Scientist: The target is the archaeal phosphoribosylformylglycinamidine synthase subunit PurS: MKKFRVEVILKCKRAARDPEGETIRENLLLVHGFKNVESIRTGKYLEFIVKANDVEEAMKEVYRALNELRIFNPVIHELKVSVE

The starting antibody Fv, numbered sequentially along each chain, is: VH: QVQLLESGGKLVKPGGSLRLSCAASGFTGVDYLDIWIRQAPGKGLEWISYILVGSDNAIYADSLMGRFTISRDNAKNSLYLQMNSLRTEDTAVYYCARAFNEPSESDPGWIYYVHWGQGTLVTVSS VL: DIVMTQSPLSLPVTPGEPASISCRSSQSKKKLWFTIQKEWYLQKPGQSPQLLIYLLFNRASGVPDRFSGSGSGTDFTLKISRVEAEDAGVYYCMQELDDPYTFGGGTKVEIK

Predicted complex (target, then binder):
């Protein structure tokens, strides 16, 4: 088995609200004069170090974890992946 | 027993308008992605737009922006597509679809579904 | 828009033989961010499309285990281990990385 670095960016779909982003814009940026910022979207970055035989196996392991723990909901979220 | 039923497709002249409806029934979940897709005769599938149930925001294919509007009536559990300034290239079968999750009975996590309606034909011709 | 390129466009298959359909998404070749939100759909003659594979690898409910998905990065593949007559139709890949969501051009599978 080899070690793979699986990087993940998890975000809500563009149609969904992002309360954290709304709070940052409204309570921090606008209050301090950054009124030309029209929106802020947030996400989570996760870095997995996974032992696997190949890239596909490593990705399946990460997906299985995100799905089984209900961290990733494909109806409301977007998931971007990079593997090295 | 989930069901999506499109209606409203008919023959219209170029420049005209038409509203398509999609009635949903039998769904018991809370999170849905409601989608319009079209298929021109003899051609492939083309995504048009989506809306998340409970959201005010809709997302559209860039080429259709400004002419088509997706909306929902939560009380009637119905999805709509308002089509304006119709062109002959808008001739297609229009499908509604719904993406949703259900808990797996055998494993932790989600099972993902996409249910499609039967389609409704829109013909734009002089 | 992300262009999805399917290969082959037409695939005649003898019953009982394996089949393979490829899909490639247009993206940068440097450190590549890609989505696992990629699906395979089958449209049988006269029917609406139906989901076969979701999230790159997962068979949809009710789909026989002769169907499998694989892939990484910009390339992904649908395999049918033993083609049956009921598998005839047009297969489409789809991606959800960026708006708009896009489909491949389709692969027509014909049973000889």

Colleague: All structures and binding effects here are predicted by computation rather than measured.

Scientist: The first round changes heavy-chain Tyr32 to Val in CDR-H1 and Phe100 to Leu in CDR-H3. Both old rings only graze target Val75. What happens?

Colleague: Predicted binding is essentially unchanged, so the starting design stays. The smaller side chains also graze Val75, suggesting that neither ring contributes much.

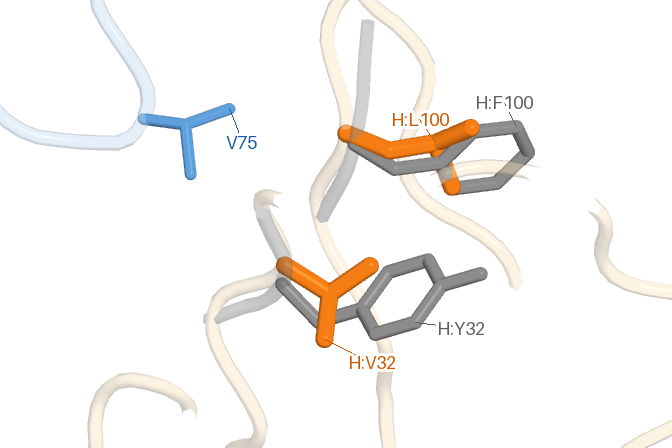
Heavy-chain Tyr32 to Val and Phe100 to Leu near target Val75, with old side chains gray, new ones orange and target residues blue. Here and below, any dashes link polar atoms that lie close in one sampled model; a bond that most other predictions lack is treated as absent in the text.

Scientist: What about heavy-chain Asp31 to Gly and light-chain Leu32 to Val in CDR-L1? Asp31 rests against target Ile76, while Leu32 brushes target Val81 and Ser82.

Colleague: Computed binding goes down. Val32 gains a backbone hydrogen bond to Ser82, but Gly31 has no side chain and loses the Ile76 contact, which may outweigh that gain.

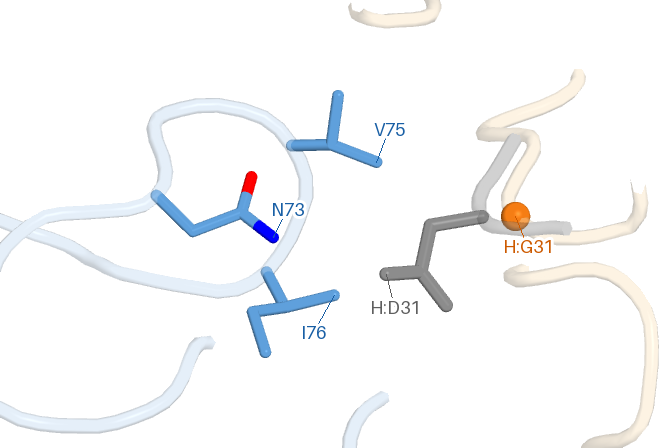
Heavy-chain Asp31 to Gly, with target Asn73, Val75 and Ile76.

Scientist: Next come heavy-chain Leu33 to Met, Ala99 to Leu and Phe100 to Thr, plus light-chain Phe34 to Val. Leu33 contacts target Lys13, and the next two skim Val75. Phe34 lies against target Met59 and Val81, pairing backbones with the latter.

Colleague: This is expected to be a weaker binder. The new heavy-chain residues make similar contacts, while Val34 keeps the backbone bond without the packing. Other heavy-chain contacts with target Asn67, Val75 and Ile76 disappear, so the cost may be spread out.

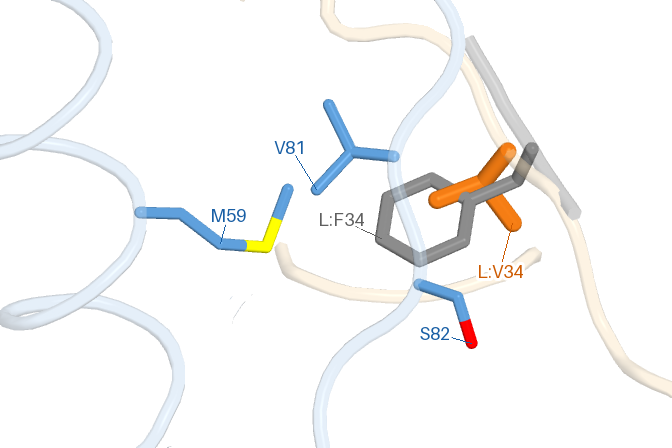
Light-chain Phe34 to Val, with target Met59, Val81 and Ser82.

Scientist: And light-chain Leu32 to Ser, with Glu96 to Met and Asp99 to Glu in CDR-L3? Leu32 is peripheral, while the acids form salt bridges with target Lys13 and Arg14, respectively.

Colleague: Predicted binding stays about level, and nothing is adopted. Glu99 preserves its bridge, Met96 loses the other, and Ser32 hydrogen-bonds to target Ser82. Either the changes offset each other or the Lys13 bridge matters little.

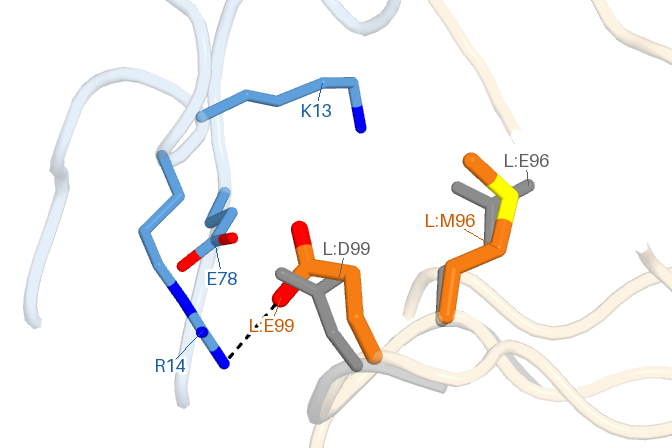
Light-chain Asp99 to Glu and Glu96 to Met, with target Lys13, Arg14 and Glu78.

Scientist: Take heavy-chain Ser55 to Leu, with light-chain Phe34 to His, Leu56 to Asp and Asn58 to Lys. Ser55 hydrogen-bonds to the backbone of target Ala15, and Phe34 holds Met59 and Val81. In CDR-L2, Leu56 grazes target Met59 and Asn58 meets Tyr63.

Colleague: Together they are predicted to destabilize the complex. Leu55 trades the hydrogen bond for contact with target Ala16, His34 keeps only its backbone pairing, and Asp56 and Lys58 find no stable partners. Those combined losses probably explain it.

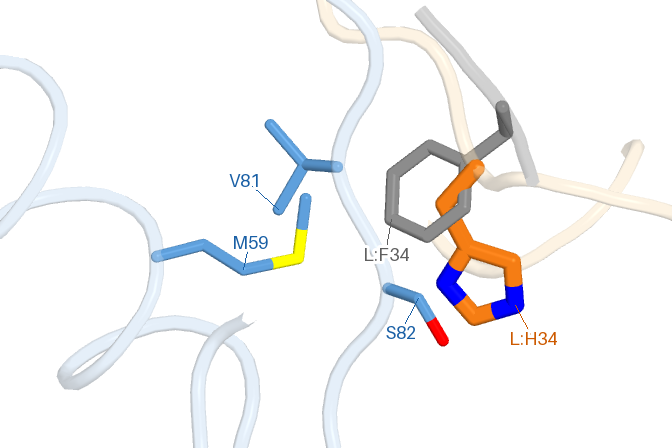
Light-chain Phe34 to His, with target Met59, Val81 and Ser82.

Scientist: How about heavy-chain Leu52 to Ile and light-chain Trp33 to Phe? Leu52, in CDR-H2, touches target Ala15, Ala16, Val75 and Ile76. Trp33 spans two target strands, at Glu7 to Ile9 and Lys80 to Ser82.

Colleague: Predicted binding is improved, making this the best design so far. Ile52 exchanges Val75 for Lys13, and Phe33 covers nearly the same surface as before. Light-chain Leu32 and Ile36 gain backbone bonds to target Ser82 and Leu79. The smaller ring may let CDR-L1 settle along the strand, although Ile52 could also contribute.

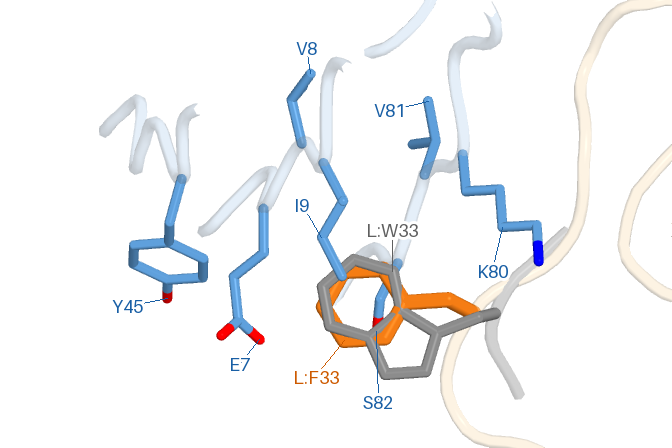
Light-chain Trp33 to Phe, with target Glu7 to Ile9, Tyr45 and Lys80 to Ser82.

Scientist: From there, consider light-chain Leu56 to Asn, Asp98 to Thr and Tyr101 to Arg. Leu56 skims target Met59, Asp98 forms a salt bridge with Lys80, and Tyr101 hydrogen-bonds to Lys13.

Colleague: Predicted binding is reduced. Asn56 remains marginal and Thr98 loses the bridge. Arg101 pairs with target Glu78 but brings positive charge near Lys13, a likely penalty.

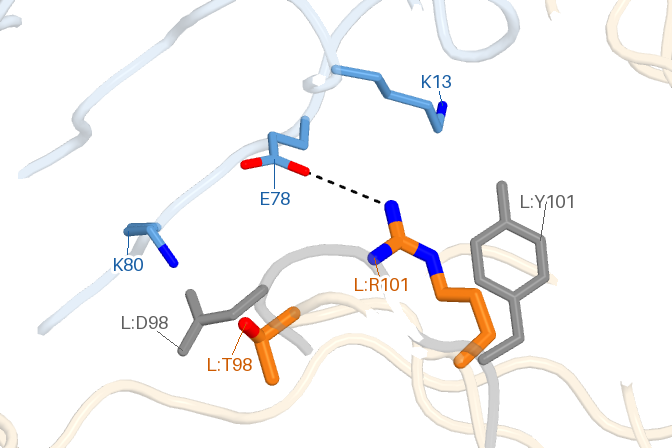
Light-chain Tyr101 to Arg and Asp98 to Thr, with target Lys13, Glu78 and Lys80.

Scientist: Now heavy-chain Asp31 to Thr, Ser55 to Gly and Ala99 to Phe, with light-chain Phe33 to Asn. Asp31 contacts target Asn73, Val75 and Ile76, Ser55 bonds to Ala15, Ala99 grazes Val75, and Phe33 covers both strands.

Colleague: A weaker binder is expected. All four replacements make only glancing contact. Small, polar Asn33 cannot cover the strands as a ring does, a plausible cause alongside the hydrogen bonds lost at heavy-chain positions 31 and 55.

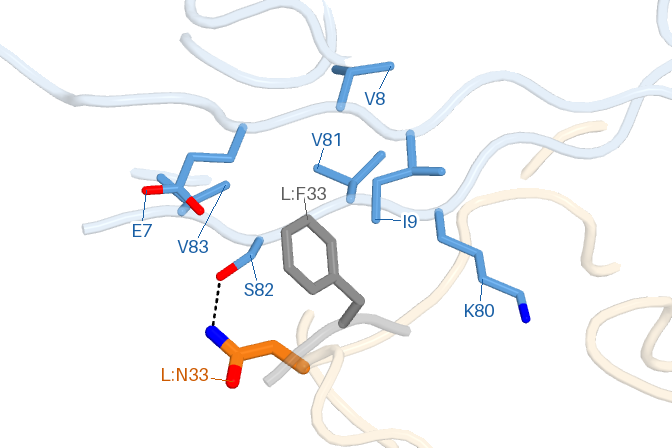
Light-chain Phe33 to Asn, with target Glu7 to Ile9 and Lys80 to Val83.

Scientist: What of heavy-chain Leu33 to Met, Asn101 to Thr and Trp110 to Gln, plus light-chain Ile36 to Ala? Leu33 now barely reaches target Lys13, Asn101 hydrogen-bonds to Asn73, and Trp110 contacts Asn67 and Arg70. Ile36 touches target Val81 and pairs backbones with Leu79.

Colleague: Computed binding goes up, and all four carry forward. Met33 packs against Lys13, Thr101 meets target Pro74, and Gln110 preserves the old contacts. Ala36 keeps its pairing and touches target Tyr63, while light-chain Gln37 gains a bond to the Pro74 backbone. Less bulk may permit a closer fit, though no mutation is tested alone.

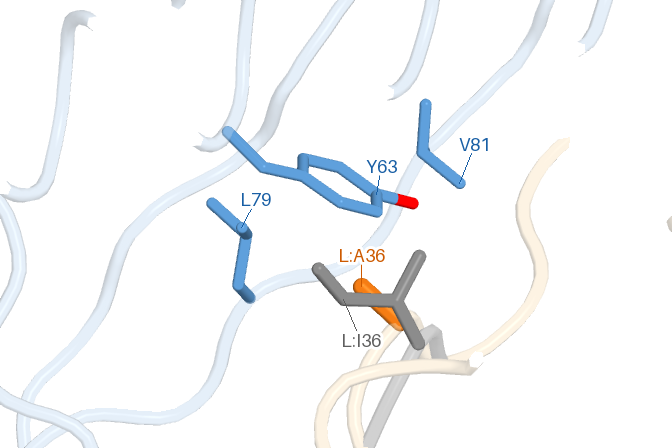
Light-chain Ile36 to Ala, with target Tyr63, Leu79 and Val81.

Scientist: The next round has heavy-chain Ile52 to Gly and light-chain Leu32 to Phe, Phe34 to Ile and Leu55 to Phe. Ile52 sits among target Lys13, Ala15, Ala16 and Ile76. Leu32 and Phe34 bond through their backbones to target Ser82 and Val81, and Leu55 touches Phe72.

Colleague: Predicted binding falls. Phe55 adds target Tyr63 and Pro74, and Ile34 reaches Met59, but both CDR-L1 backbone bonds vanish. Gly52 retains only a backbone link to Ala15. Lost packing and strand pairing probably outweigh the additions.

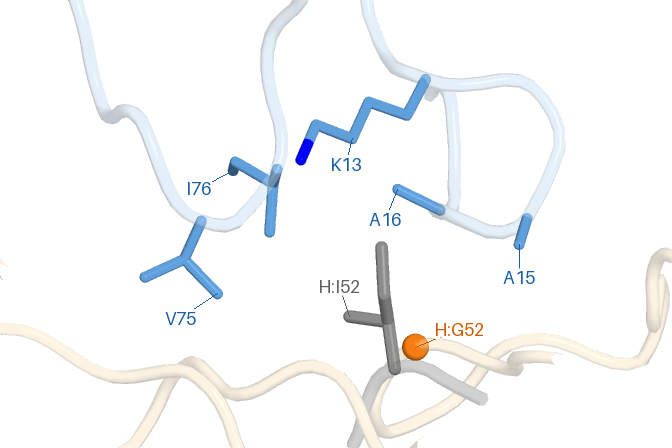
Heavy-chain Ile52 to Gly, with target Lys13, Ala15, Ala16, Val75 and Ile76.

Scientist: Suppose light-chain Phe33 to Trp comes with Gln37 to Asn. Phe33 covers the strands, while Gln37 touches target Phe72 and hydrogen-bonds to the backbones of Pro74, His77 and Leu79.

Colleague: That is predicted to destabilize the complex. Trp33 adds target Tyr45, but Asn37 loses Phe72 and Pro74. Being one carbon shorter, Asn probably cannot span the site.

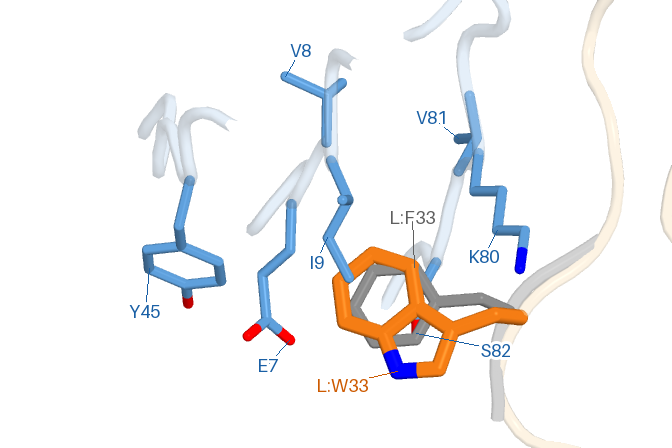
Light-chain Phe33 to Trp, with target Glu7 to Ile9, Tyr45 and Lys80 to Ser82.

Scientist: And light-chain Gln37 to Asn paired instead with heavy-chain Asn57 to Thr, where the old residue rests on target Ala15?

Colleague: Computed binding goes down again. Thr57 keeps the Ala15 contact, whereas Asn37 touches target Glu78 and retains only the Leu79 hydrogen bond. Suspicion falls on the shortened side chain.

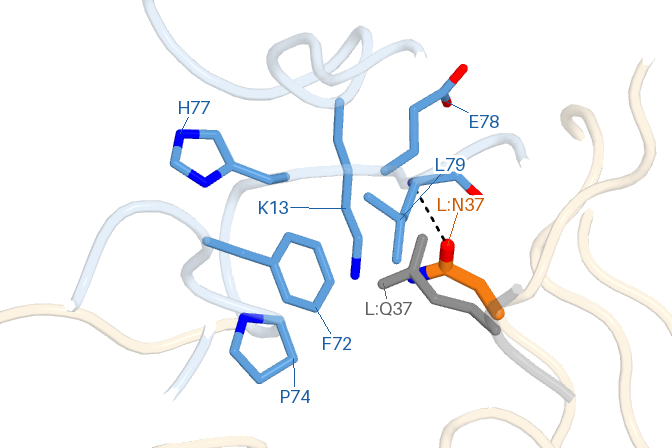
Light-chain Gln37 to Asn, with target Lys13, Phe72, Pro74 and His77 to Leu79.

Scientist: What if heavy-chain Asn57 to Thr, beside target Ala15, joins light-chain Lys31 to Asp and Leu32 to Lys? Lys31 has no lasting contact, and Leu32 holds target Ser82.

Colleague: This is expected to be a stronger binder and becomes the best design so far. Thr57 still touches Ala15, and Asp31 stays unengaged. Lys32 keeps Ser82 and adds a salt bridge to target Glu7, the likeliest source of the gain. Thr57's presence here also points to Asn37 as the previous round's problem.

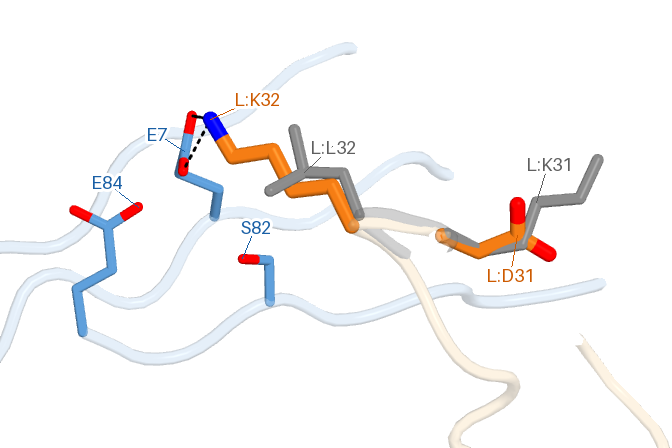
Light-chain Leu32 to Lys and Lys31 to Asp, with target Glu7, Ser82 and Glu84.

Scientist: Consider heavy-chain Gly54 to Thr with light-chain Gln37 to Glu, Phe57 to Leu and Tyr101 to Asp. Gly54 brushes target Arg17, Gln37 makes its backbone contacts, and Tyr101 bonds to Lys13. Phe57 lies along a target helix at Glu56, Met59, Lys60 and Tyr63.

Colleague: Predicted binding is reduced. Thr54 and Asp101 make no persistent contact, Leu57 loses Tyr63, and Glu37 keeps only its bond to target Leu79. Glu matches Gln in length but lacks the amide that donates hydrogen bonds to backbone carbonyls, which may contribute.

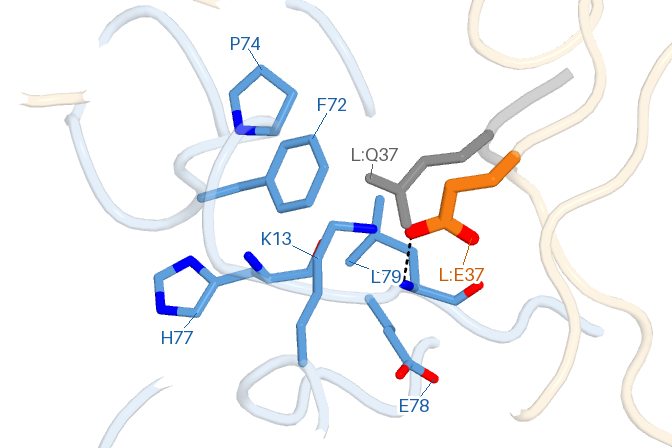
Light-chain Gln37 to Glu, with target Lys13, Phe72, Pro74 and His77 to Leu79.

Scientist: How do heavy-chain Phe100 to Trp and Gly109 to Asp fare with light-chain Phe34 to Arg and Phe57 to Trp? Phe100 grazes target Val75, and Gly109 skims Asn67 and Glu68. Phe34 pairs with target Val81, and Phe57 covers the helix.

Colleague: Computed binding hardly moves, so none is kept. Trp100 stays marginal and Arg34 preserves the pairing. Trp57 adds a hydrogen bond to target Glu56, perhaps offset by Asp109 repelling Glu68.

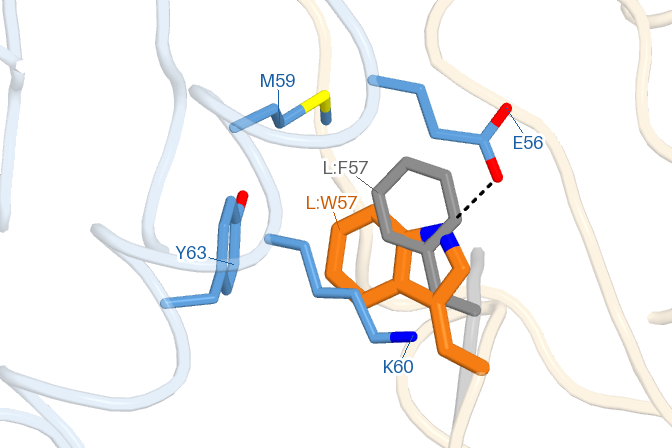
Light-chain Phe57 to Trp, with target Glu56, Met59, Lys60 and Tyr63.

Scientist: And heavy-chain Tyr50 to Leu and Pro108 to Lys, with light-chain Leu56 to Met? They touch target Ala15, Glu68 and, faintly, Met59, respectively.

Colleague: Predicted binding is about the same, and the best design so far stands. Leu50 barely reaches Ala15 and Met56 loses contact. Lys108 rests against Glu68 without a salt bridge, so its opposite charge seems to add little.

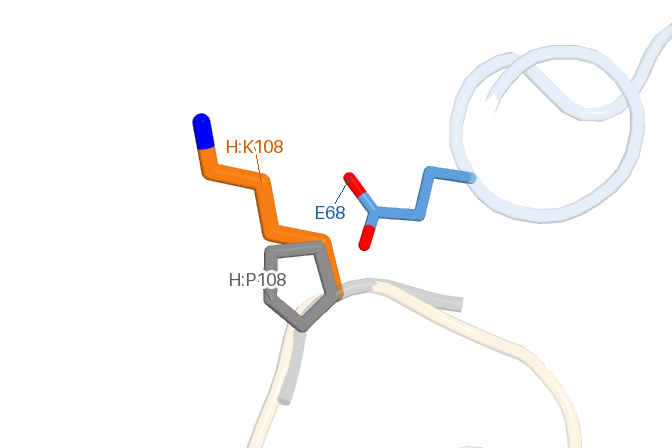
Heavy-chain Pro108 to Lys, with target Glu68.

Scientist: What about heavy-chain Phe100 to Lys and Pro108 to Gln, plus light-chain Phe34 to Leu and Leu97 to Ile? Phe100 and Leu97 graze target Val75 and Lys80, Pro108 meets Glu68, and Phe34 pairs with Val81.

Colleague: Computed binding goes down. Lys100 and Ile97 remain peripheral, Leu34 keeps the pairing, and Gln108 loosens from Glu68. Light-chain Lys32 and Gln37 lose bonds to target Ser82 and Pro74, which may matter, but the contacts don't reveal which mutation is responsible.

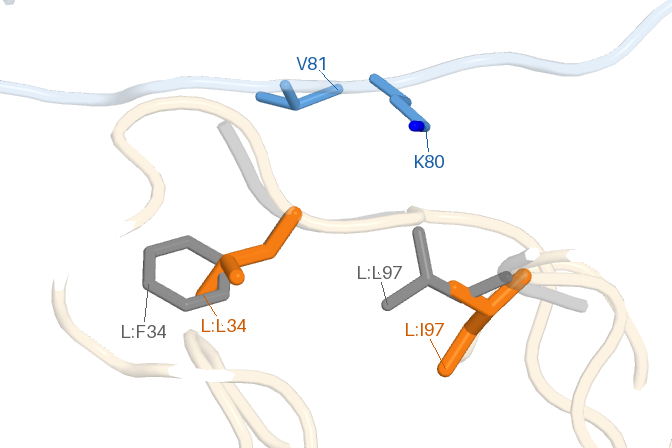
Light-chain Phe34 to Leu and Leu97 to Ile, with target Lys80 and Val81.

Scientist: Which design is best overall?

Colleague: The one carrying heavy-chain Met33, Ile52, Thr57, Thr101 and Gln110 with light-chain Asp31, Lys32, Phe33 and Ala36. Its modelled interface is confident, and it is predicted to bind far better than the start: VH: QVQLLESGGKLVKPGGSLRLSCAASGFTGVDYMDIWIRQAPGKGLEWISYIIVGSDTAIYADSLMGRFTISRDNAKNSLYLQMNSLRTEDTAVYYCARAFTEPSESDPGQIYYVHWGQGTLVTVSS VL: DIVMTQSPLSLPVTPGEPASISCRSSQSKKDKFFTAQKEWYLQKPGQSPQLLIYLLFNRASGVPDRFSGSGSGTDFTLKISRVEAEDAGVYYCMQELDDPYTFGGGTKVEIK

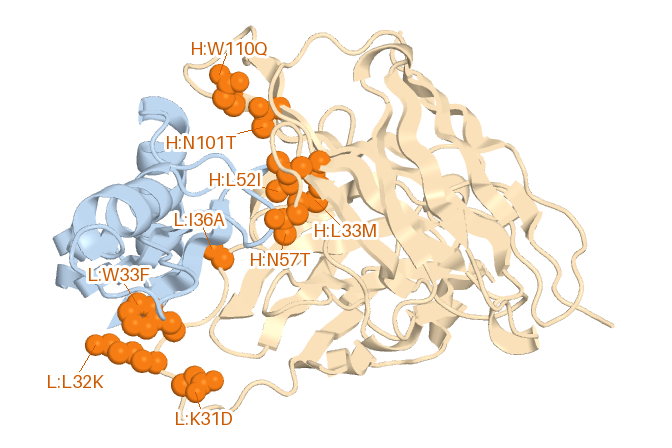
The final complex, with the target pale blue, the binder pale orange and side chains that differ from the start as orange spheres.

Scientist: What does this target want from a binder?

Colleague: The predictions favor a CDR-L1 that pairs backbones with target Leu79, Val81 and Ser82. On the light chain, that goes with Lys32 reaching target Glu7, Phe33 across the strands, a small residue at 36, and Gln37 donating hydrogen bonds to the target backbone. An aromatic at light-chain 57 suits the helix, while light-chain Tyr101 and an acid at 99 suit target Lys13 and Arg14. On the heavy chain, they favor hydrophobic bulk at 52, Ser55 bonding to target Ala15, and Asp31 beside target Asn73.

Since mutations come in groups, individual preferences are inferences. The predictions argue against shortening or charging light-chain Gln37, removing the ring at light-chain 33, placing positive charge beside target Lys13, and stripping heavy-chain contact positions down to glycine.